Student: The target is a helix-turn-helix domain-containing protein from Pseudomonas: MSKIGNRLREERTRLGMTQGSFAIAGGVQANAQGKYERGERSPNALYLVQLLTLGVDTFYVVTGSRTTPRLSDNQISEQNFLQRLSILSEREKKAVLNLMKCVTKER

The starting antibody Fv, numbered sequentially along each chain, is: VH: QVQLQESGAELVRPGASVKLSCKASGYTSIGAVFNWVKQRPGQGLEWIGNIVPAIDHANYNQKFKDKATLTVDKSSNTAYIQLSSPTSEDSAVYYCTRTHLDDEYWGQGTTLTVSA VL: DIQLTQSPALMSASPGEKVTMTCSASSSIYYIYWYQQKPRSSPKPWIYLTSNLASGVPARFSGSGSGTSYSLTISSMEAEDAATYYCQQKDDSPFTFGGGTKLELK

The predicted pose of the binder on its target:
Amino acid sequence: MSKIGNRLREERTRLGMTQGSFAIAGGVQANAQGKYERGERSPNALYLVQLLTLGVDTFYVVTGSRTTPRLSDNQISEQNFLQRLSILSEREKKAVLNLMKCVTKER
Amino acid sequence: QVQLQESGAELVRPGASVKLSCKASGYTSIGAVFNWVKQRPGQGLEWIGNIVPAIDHANYNQKFKDKATLTVDKSSNTAYIQLSSPTSEDSAVYYCTRTHLDDEYWGQGTTLTVSA
Amino acid sequence: DIQLTQSPALMSASPGEKVTMTCSASSSIYYIYWYQQKPRSSPKPWIYLTSNLASGVPARFSGSGSGTSYSLTISSMEAEDAATYYCQQKDDSPFTFGGGTKLELK
């Protein structure tokens, strides 16, 4: 229970951000962020996905296992792209992936 | 390599608003945080607040809530601090810092002198 | 607010001596950050996330601690290490600094 909350607080402090900033990014009120960190409420998947835009290791938050070493600026940009892709409809995802296929094929 | 270029030293009269700038050059990304830190002559460091450009959200030390306003121009990657109604208590060096994940960069500092 | 108390406020060490300074937090935190500042210079990130050395920091430096008690250690003092060291927490707003430990060469 509190292990997810503790790791969420750990990631926030690692990134040098306030609870207010995390709440805004995740689309919740500031007191909800505090409740997540104290283990009084569980964050949902949409909230966690939105935190990827800040560079949060959400796999670590959920599982306790780090997915990668801490990311460089280029790697953060790539994760933001994947996150934006994840909020698209299946039709929109297909359109983006087809464009990428065409652009990269000629290399 | 990220570099922070802060605006030059300022001498202002009491009450005259002043705005200091901090331009980050080099590679920048979403997830960066700008902080502002105050240091009076011969004294320690005080955190004023920070701003997260990706969500355009500023956070303040309560002590500075009515003194400082933090903004950012994402297109120029420049952070600003505006000090309202400066007094001699506001004479200090103002440092801009930029954090990105585990990396942290500090500017050279901007000296603000508020005349008596 | 989380207050950070650094001890000692002032210390001196001869070349080759082991140096340890502490940073105590008023409540439990996850990470401490350390900065080195020399006169007329901006603070330099020195140790981040409690124990990781910033780029360019000599291996004789180390950081440790957890909860409310943190320390910075120099295994063997060198003249260039004379400076003021500050700790900072980013666990809870405001992100407070300690009062500093001034390390002088004896």
């Amino acid at each position: 229970m509190s292990k997810i909350g503790n790791r969420l607080r750990e990631e926030r402090t690692r990134l040098g951000m306030t609870q207010g900033s995390f709440a805004i990014a995740g689309g919740v009120q500031a007191n909800a962020q505090g409740k997540y960190e104290r283990g009084e409420r569980s964050p949902n998947a949409l909230y966690l996905v939105q935190l990827l835009t800040l560079g949060v290791d959400t796999f670590y938050v959920v599982t306790g296992s780090r997915t990668t070493p801490r990311l460089s600026d280029n790697q953060i940009s790539e994760q933001n792209f994947l996150q934006r892709l994840s909020i698209l409809s299946e039709r929109e995802k297909k359109a983006v992936l087809n464009l990428m296929k065409c652009v990269t094929k000629e290399r | 390599q990220v570099q922070l270029q802060e605006s030059g030293a300022e001498l202002v009269r009491p009450g005259a608003s002043v705005k200091l700038s901090c331009k980050a050059s080099g590679y920048t990304s979403i997830g960066a945080v700008f902080n502002w830190v105050k240091q009076r002559p011969g004294q320690g460091l005080e955190w004023i607040g920070n701003i997260v450009p990706a969500i355009d959200h500023a956070n303040y030390n309560q002590k500075f809530k009515d003194k400082a306003t933090l903004t950012v121009d994402k297109s120029s990657n420049t952070a600003y601090i505006q000090l309202s109604s400066p007094t001699s208590e506001d004479s200090a060096v103002y440092y801009c810092t930029r954090t990105h994940l585990d990396d942290e960069y500090w500017g050279q500092g901007t000296t603000l002198t508020v005349s008596a | 607010d989380i207050q950070l108390t650094q001890s000692p406020a002032l210390m001196s060490a001869s070349p080759g001596e082991k140096v340890t300074m502490t940073c105590s937090a008023s409540s439990s935190i996850y990470y401490i950050y350390w900065y080195q500042q020399k006169p007329r210079s901006s603070p330099k990130p020195w140790i981040y996330l409690t124990s990781n050395l910033a780029s360019g920091v000599p291996a004789r430096f180390s950081g440790s601690g957890s909860g409310t008690s943190y320390s910075l250690t120099i295994s063997s003092m060198e003249a260039e290490d004379a400076a003021t060291y500050y700790c900072q927490q980013k666990d809870d707003s405001p992100f407070t600094f300690g009062g500093g430990t001034k390390l002088e060469l004896k």

Tutor: All structures and binding effects here are a model's plausible estimates, not measurements.

Student: Would ordering light-chain K90R give me a better binder?

Tutor: Yes, it is predicted better and becomes the reference. In CDR-L3, K90 rested against target G16. R90 lies against target T13 and hydrogen-bonds to the T13 and R14 backbone, while its own backbone bonds to R12. Arginine's broad, positive tip probably suits the exposed carbonyls where this helix ends. Heavy-chain N35 also gains a bond to the target's G16 backbone.

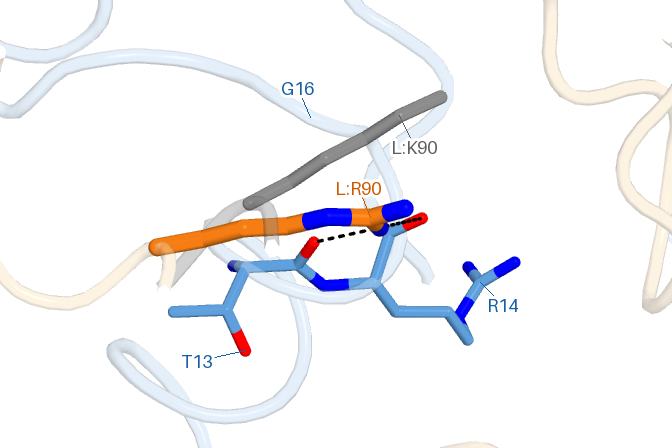
Light-chain K90R by target T13, R14 and G16, with the old side chain gray, the new orange and the target blue. In every panel, a dashed line is a polar contact in that particular model; some don't hold up in repeat predictions, and the text doesn't count them.

Student: Does heavy-chain T99M strengthen the hold?

Tutor: Yes, predicted binding strengthens, making this the reference. In CDR-H3, T99 touched target L15 and hydrogen-bonded to the R14 backbone. M99 keeps only the L15 contact, so a flexible, nonpolar fit against leucine may matter more than that bond.

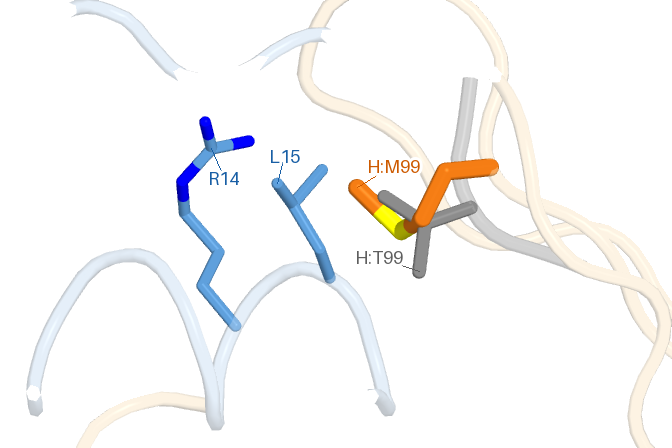
Heavy-chain T99M by target R14 and L15.

Student: Is heavy-chain G31S/L101F with light-chain Y31D predicted to be better?

Tutor: No, predicted comparable, so the reference stays. Heavy-chain F101 gains a backbone bond to target R14, while S31 makes no lasting contact. Light-chain Y31 lay against target R9 and E10, but D31 only grazes E10. Gains and losses may cancel.

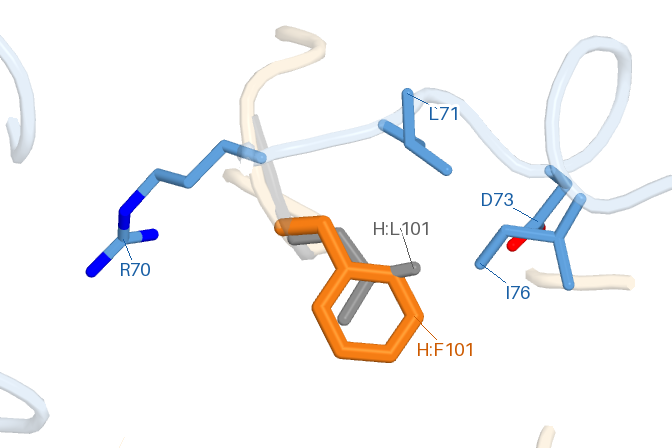
Heavy-chain L101F by target R70, L71, D73 and I76, with the old binder overlaid on the new pose.

Student: What happens to engagement with heavy-chain S29A/N35E and light-chain Y30R?

Tutor: It is predicted to be far weaker. Heavy-chain position 29 stays off the target, and E35 loses N35's bond to the target's G16 backbone, plausibly because glutamate cannot donate one. Light-chain R30 keeps tyrosine's contact with target R9 but pairs like charges. Either could hurt.

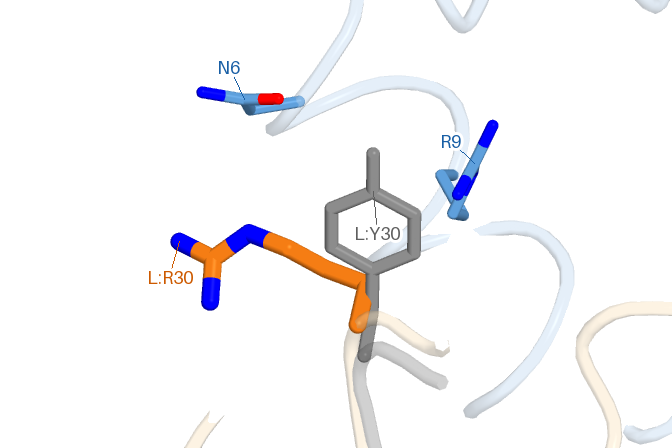
Light-chain Y30R by target N6 and R9.

Student: Would heavy-chain A54W/D102Q with light-chain L49N give me a better binder?

Tutor: No, a worse one is predicted. Heavy-chain W54 loosens alanine's contact with target T53, and Q102 trades a salt bridge with target R14 for a hydrogen bond to R66. Light-chain N49 adds a bond to target E10, but light-chain R90 and D91 lose their backbone bonds to target R12. The new bonds apparently don't compensate.

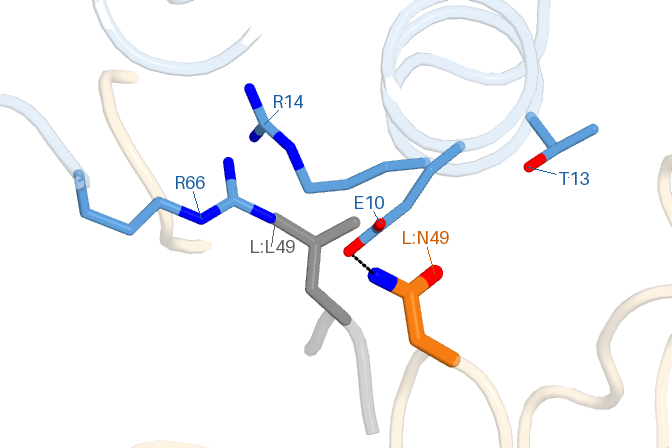
Light-chain L49N by target E10, T13, R14 and R66.

Student: Does heavy-chain G31F tighten the grip?

Tutor: No, modelled binding weakens. In CDR-H1, glycine only skimmed the target. Phenylalanine settles against target T53 and L54, but the pose shifts and heavy-chain N35 loses its bond to target G16. The ring may gain local contact at the expense of the wider fit.

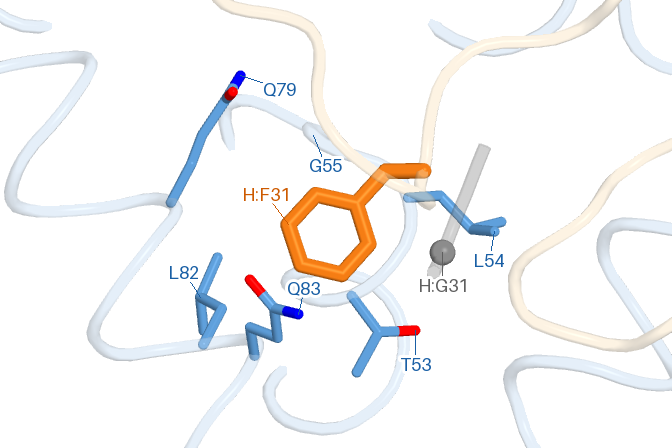
Heavy-chain G31F by target T53, L54 and G55.

Student: Is heavy-chain T28Y/N50T with light-chain Y33D the better binder?

Tutor: No, predicted far worse. Heavy-chain position 28 remains out of contact, and T50 loses asparagine's bond to the target's G16 backbone. Light-chain Y33 lay against and hydrogen-bonded to target T13 and R14, whereas the short D33 holds neither. Both sites lose contacts, so the blame may be shared.

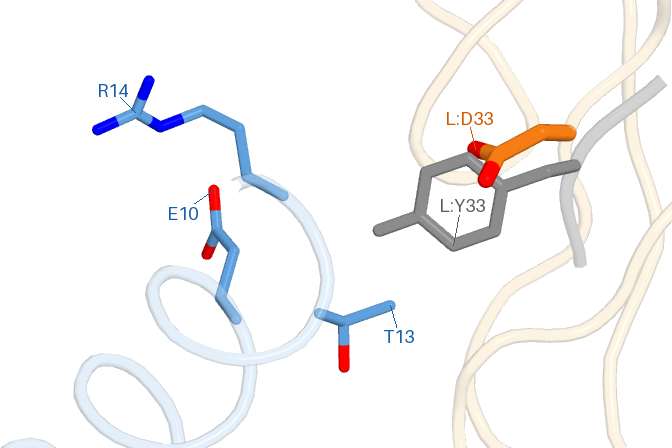
Light-chain Y33D by target E10, T13 and R14.

Student: What should I expect from heavy-chain S29L/M99F with light-chain Y30K?

Tutor: Probably weaker engagement. Heavy-chain L29 stays off the target, F99 keeps target L15 and adds G16, and light-chain K30 still meets target R9. Lost contacts don't explain this result, though the rigid ring or the positive charge near R9 might.

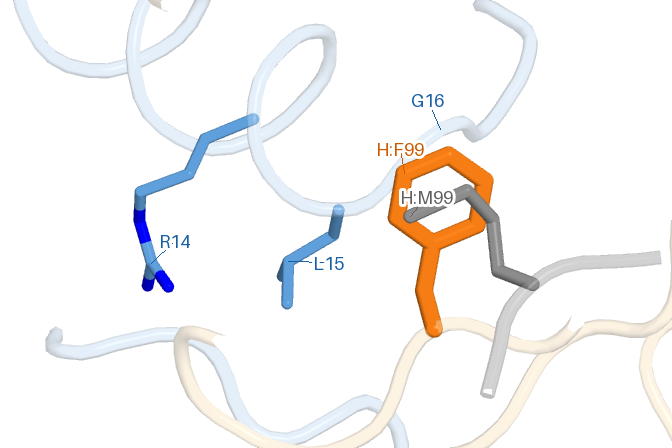
Heavy-chain M99F by target R14, L15 and G16.

Student: Would ordering heavy-chain G31A/N35Y with light-chain F95Q be an improvement?

Tutor: No, it is predicted far worse, and the complex cannot be placed reliably. In the reference, heavy-chain N35 bonds to target G16 and light-chain F95 covers target G16, M17 and T18. Disturbing both partners of that loop may be responsible, though G31A cannot be excluded.

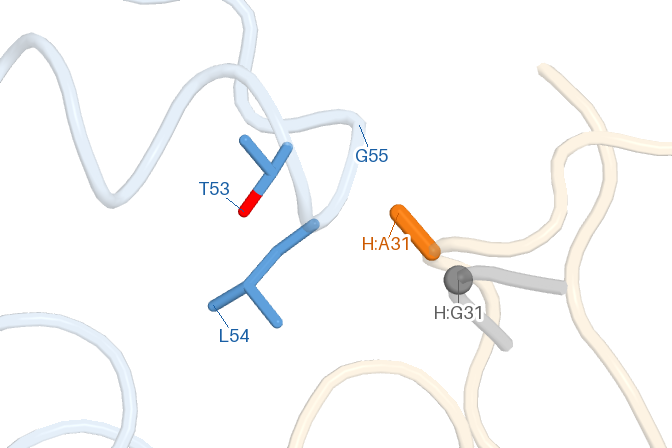
Heavy-chain G31A by target T53, L54 and G55.

Student: Does heavy-chain N50T alone strengthen binding?

Tutor: No, computed binding gets weaker. In CDR-H2, N50 hydrogen-bonds to the target's G16 backbone, whereas threonine only brushes G16 and T18 and is probably too short. This isolates one mutation from the earlier trio, and the smaller loss suggests its companions added harm.

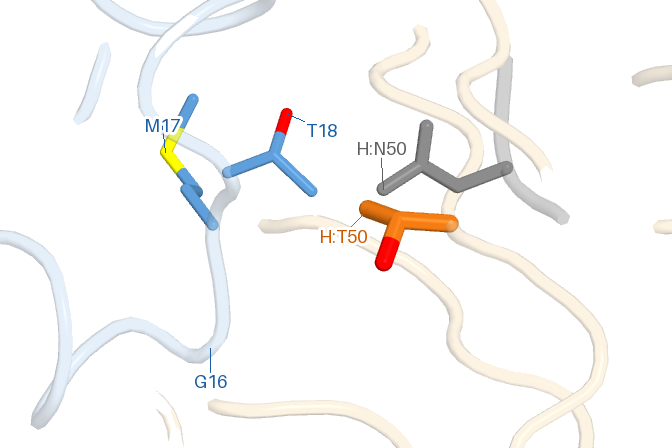
Heavy-chain N50T by target G16, M17 and T18.

Student: Is heavy-chain G31L with light-chain Y31V/L49H predicted better?

Tutor: No, predicted far worse. Light-chain V31 gives up tyrosine's contacts with target R9 and E10, while H49 meets E10 as leucine did. Heavy-chain L31 reaches target L54, but heavy-chain V33 and N35 let go of target M17 and G16. That echoes G31F, hinting that bulk here unsettles the loop contacts.

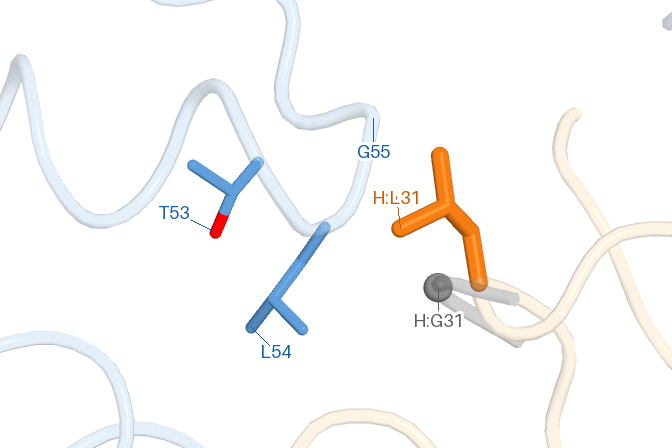
Heavy-chain G31L by target T53, L54 and G55.

Student: How would heavy-chain V33Y with light-chain L49F/F95I affect engagement?

Tutor: Probably far weaker engagement, with no trustworthy placement to inspect. Heavy-chain V33 touched target M17, light-chain L49 touched target E10, and light-chain F95 covered the target's G16 loop. Larger rings might crowd the first two sites, and isoleucine might underfill the third.

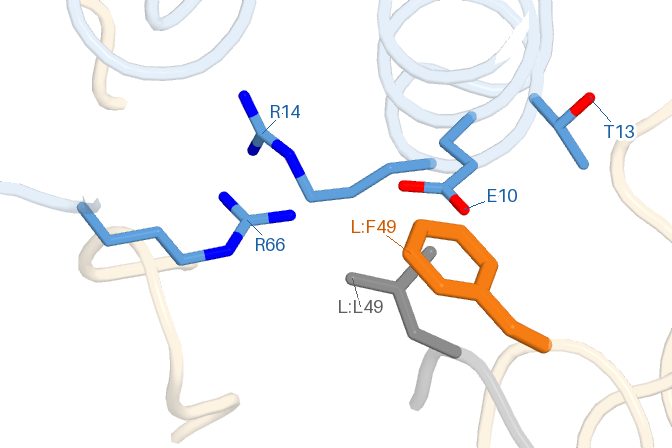
Light-chain L49F by target E10, T13, R14 and R66.

Student: Would heavy-chain T28H give me a better binder?

Tutor: No, an equivalent one is predicted, and the reference stays. Neither residue at this CDR-H1 position keeps hold of the target, which probably explains the indifference.

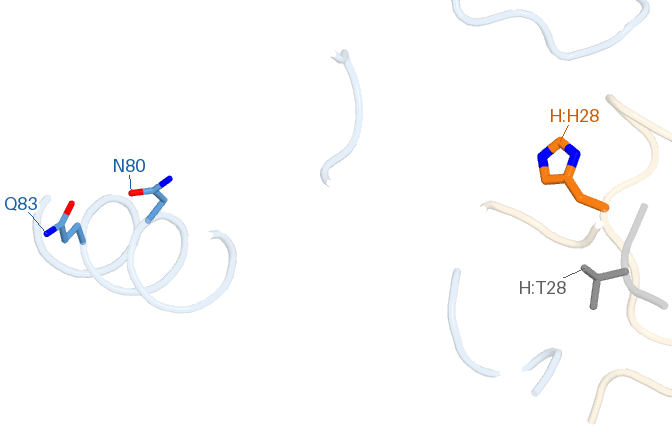
Heavy-chain T28H with target N80 and Q83.

Student: Does heavy-chain H57D with light-chain Y30N/Y31D strengthen the hold?

Tutor: Yes, predicted binding strengthens, and all three mutations enter the reference. Heavy-chain D57 keeps histidine's contact with target I24 and adds a hydrogen bond to S21. Light-chain N30 still meets target R9, and D31 now forms a salt bridge with it, despite lying near the like-charged E10. Y31D made no such bridge earlier, so its surroundings probably matter, and no single mutation earns the credit.

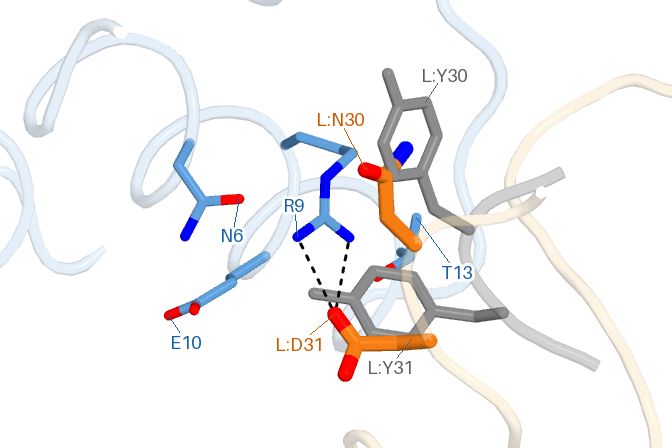
Light-chain Y30N/Y31D by target N6, R9, E10 and T13.

Student: Is heavy-chain L101E with light-chain L53I/F95Y the better binder?

Tutor: No, predicted far worse. Heavy-chain E101 meets target R70, where leucine had only glancing contacts, and light-chain position 53 stays clear. Light-chain Y95 bonds to the target's M17 backbone but abandons G16 and T18, and heavy-chain N35 and N59 lose their bonds to those residues. The added hydroxyl may displace the loop, though this round doesn't isolate it.

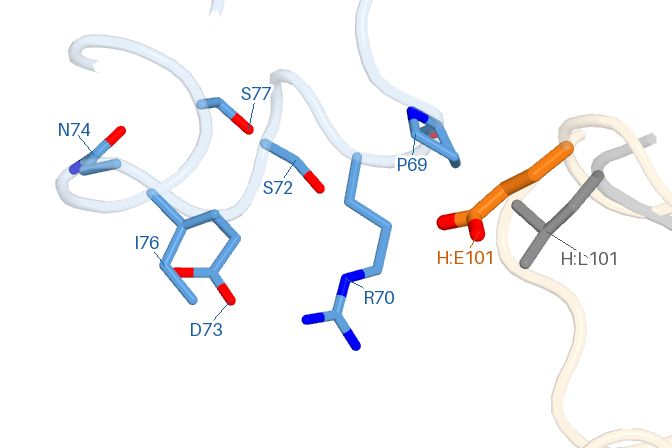
Heavy-chain L101E by target R70, S72, D73 and N74.

Student: What does heavy-chain M99D do to engagement?

Tutor: It is expected to become far weaker. Aspartate still touches target L15, but burying a charge against leucine is probably costly. Heavy-chain N35 also loses its bond to target G16, and heavy-chain D102 its salt bridge with target R14.

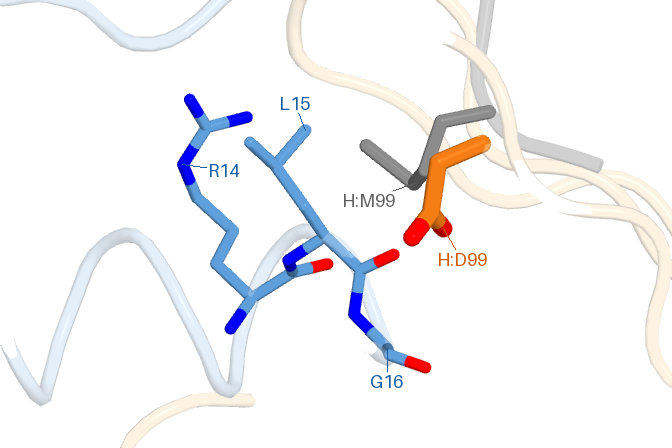
Heavy-chain M99D by target R14, L15 and G16.

Student: Would ordering heavy-chain S29Y get me a better binder?

Tutor: No, it is predicted equivalent, so the reference stays. Tyrosine reaches target T53 and G55, which serine did not, while heavy-chain D102 loses touch with target L71. The changes may offset each other.

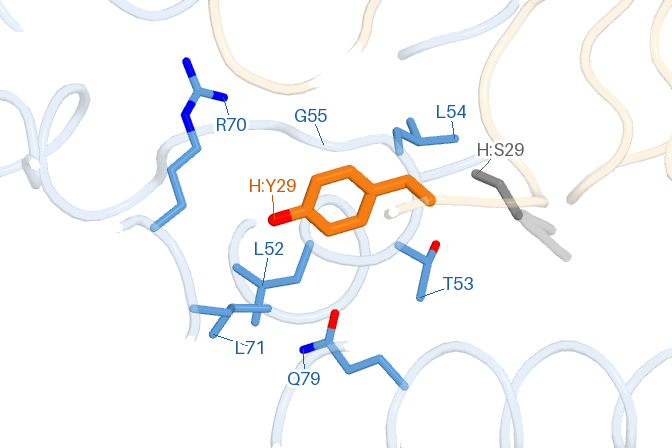
Heavy-chain S29Y by target T53, L54, G55 and L71.

Student: Which design is best overall, and what does this target want?

Tutor: The best carries heavy-chain H57D/T99M and light-chain Y30N/Y31D/K90R. It is predicted to bind far better than the start, with moderate confidence in the interface: VH: QVQLQESGAELVRPGASVKLSCKASGYTSIGAVFNWVKQRPGQGLEWIGNIVPAIDDANYNQKFKDKATLTVDKSSNTAYIQLSSPTSEDSAVYYCTRMHLDDEYWGQGTTLTVSA VL: DIQLTQSPALMSASPGEKVTMTCSASSSINDIYWYQQKPRSSPKPWIYLTSNLASGVPARFSGSGSGTSYSLTISSMEAEDAATYYCQQRDDSPFTFGGGTKLELK

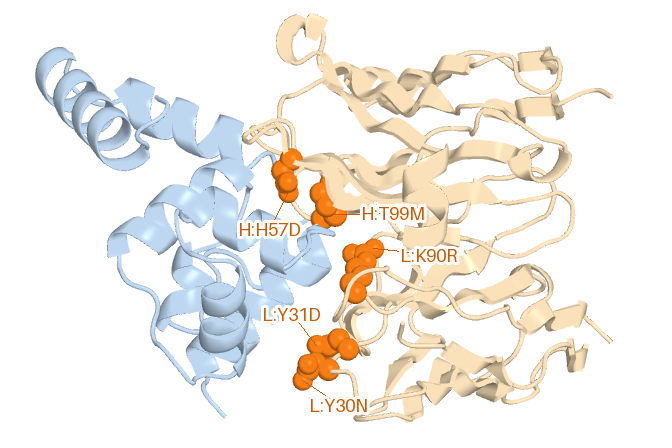
The final complex, with the target pale blue, the binder pale orange and changed side chains as orange spheres.

Tutor: The predictions favor gripping the target's helix end at R12 to L15 and the following G16 to T18 loop. Single mutations support light-chain R90 for backbone hydrogen bonds, flexible, nonpolar heavy-chain M99 against target L15, and the amide of heavy-chain N50 at target G16.

With evidence only from combined mutations, they favor keeping heavy-chain N35 and V33 and aromatic light-chain F95 on that loop, and light-chain Y33 against target T13 and R14. Acidic light-chain D31 and heavy-chain D102 suit target R9 and R14 respectively. Heavy-chain I55, D57 and N59 add nonpolar contact and hydrogen bonds from target T18 to A25.

The predictions disfavor aspartate at heavy-chain 99, bulk at heavy-chain 31 and, less certainly, positive charge at light-chain 30. Above all, they argue against gaining peripheral contacts at the cost of the hold on the target's G16 loop.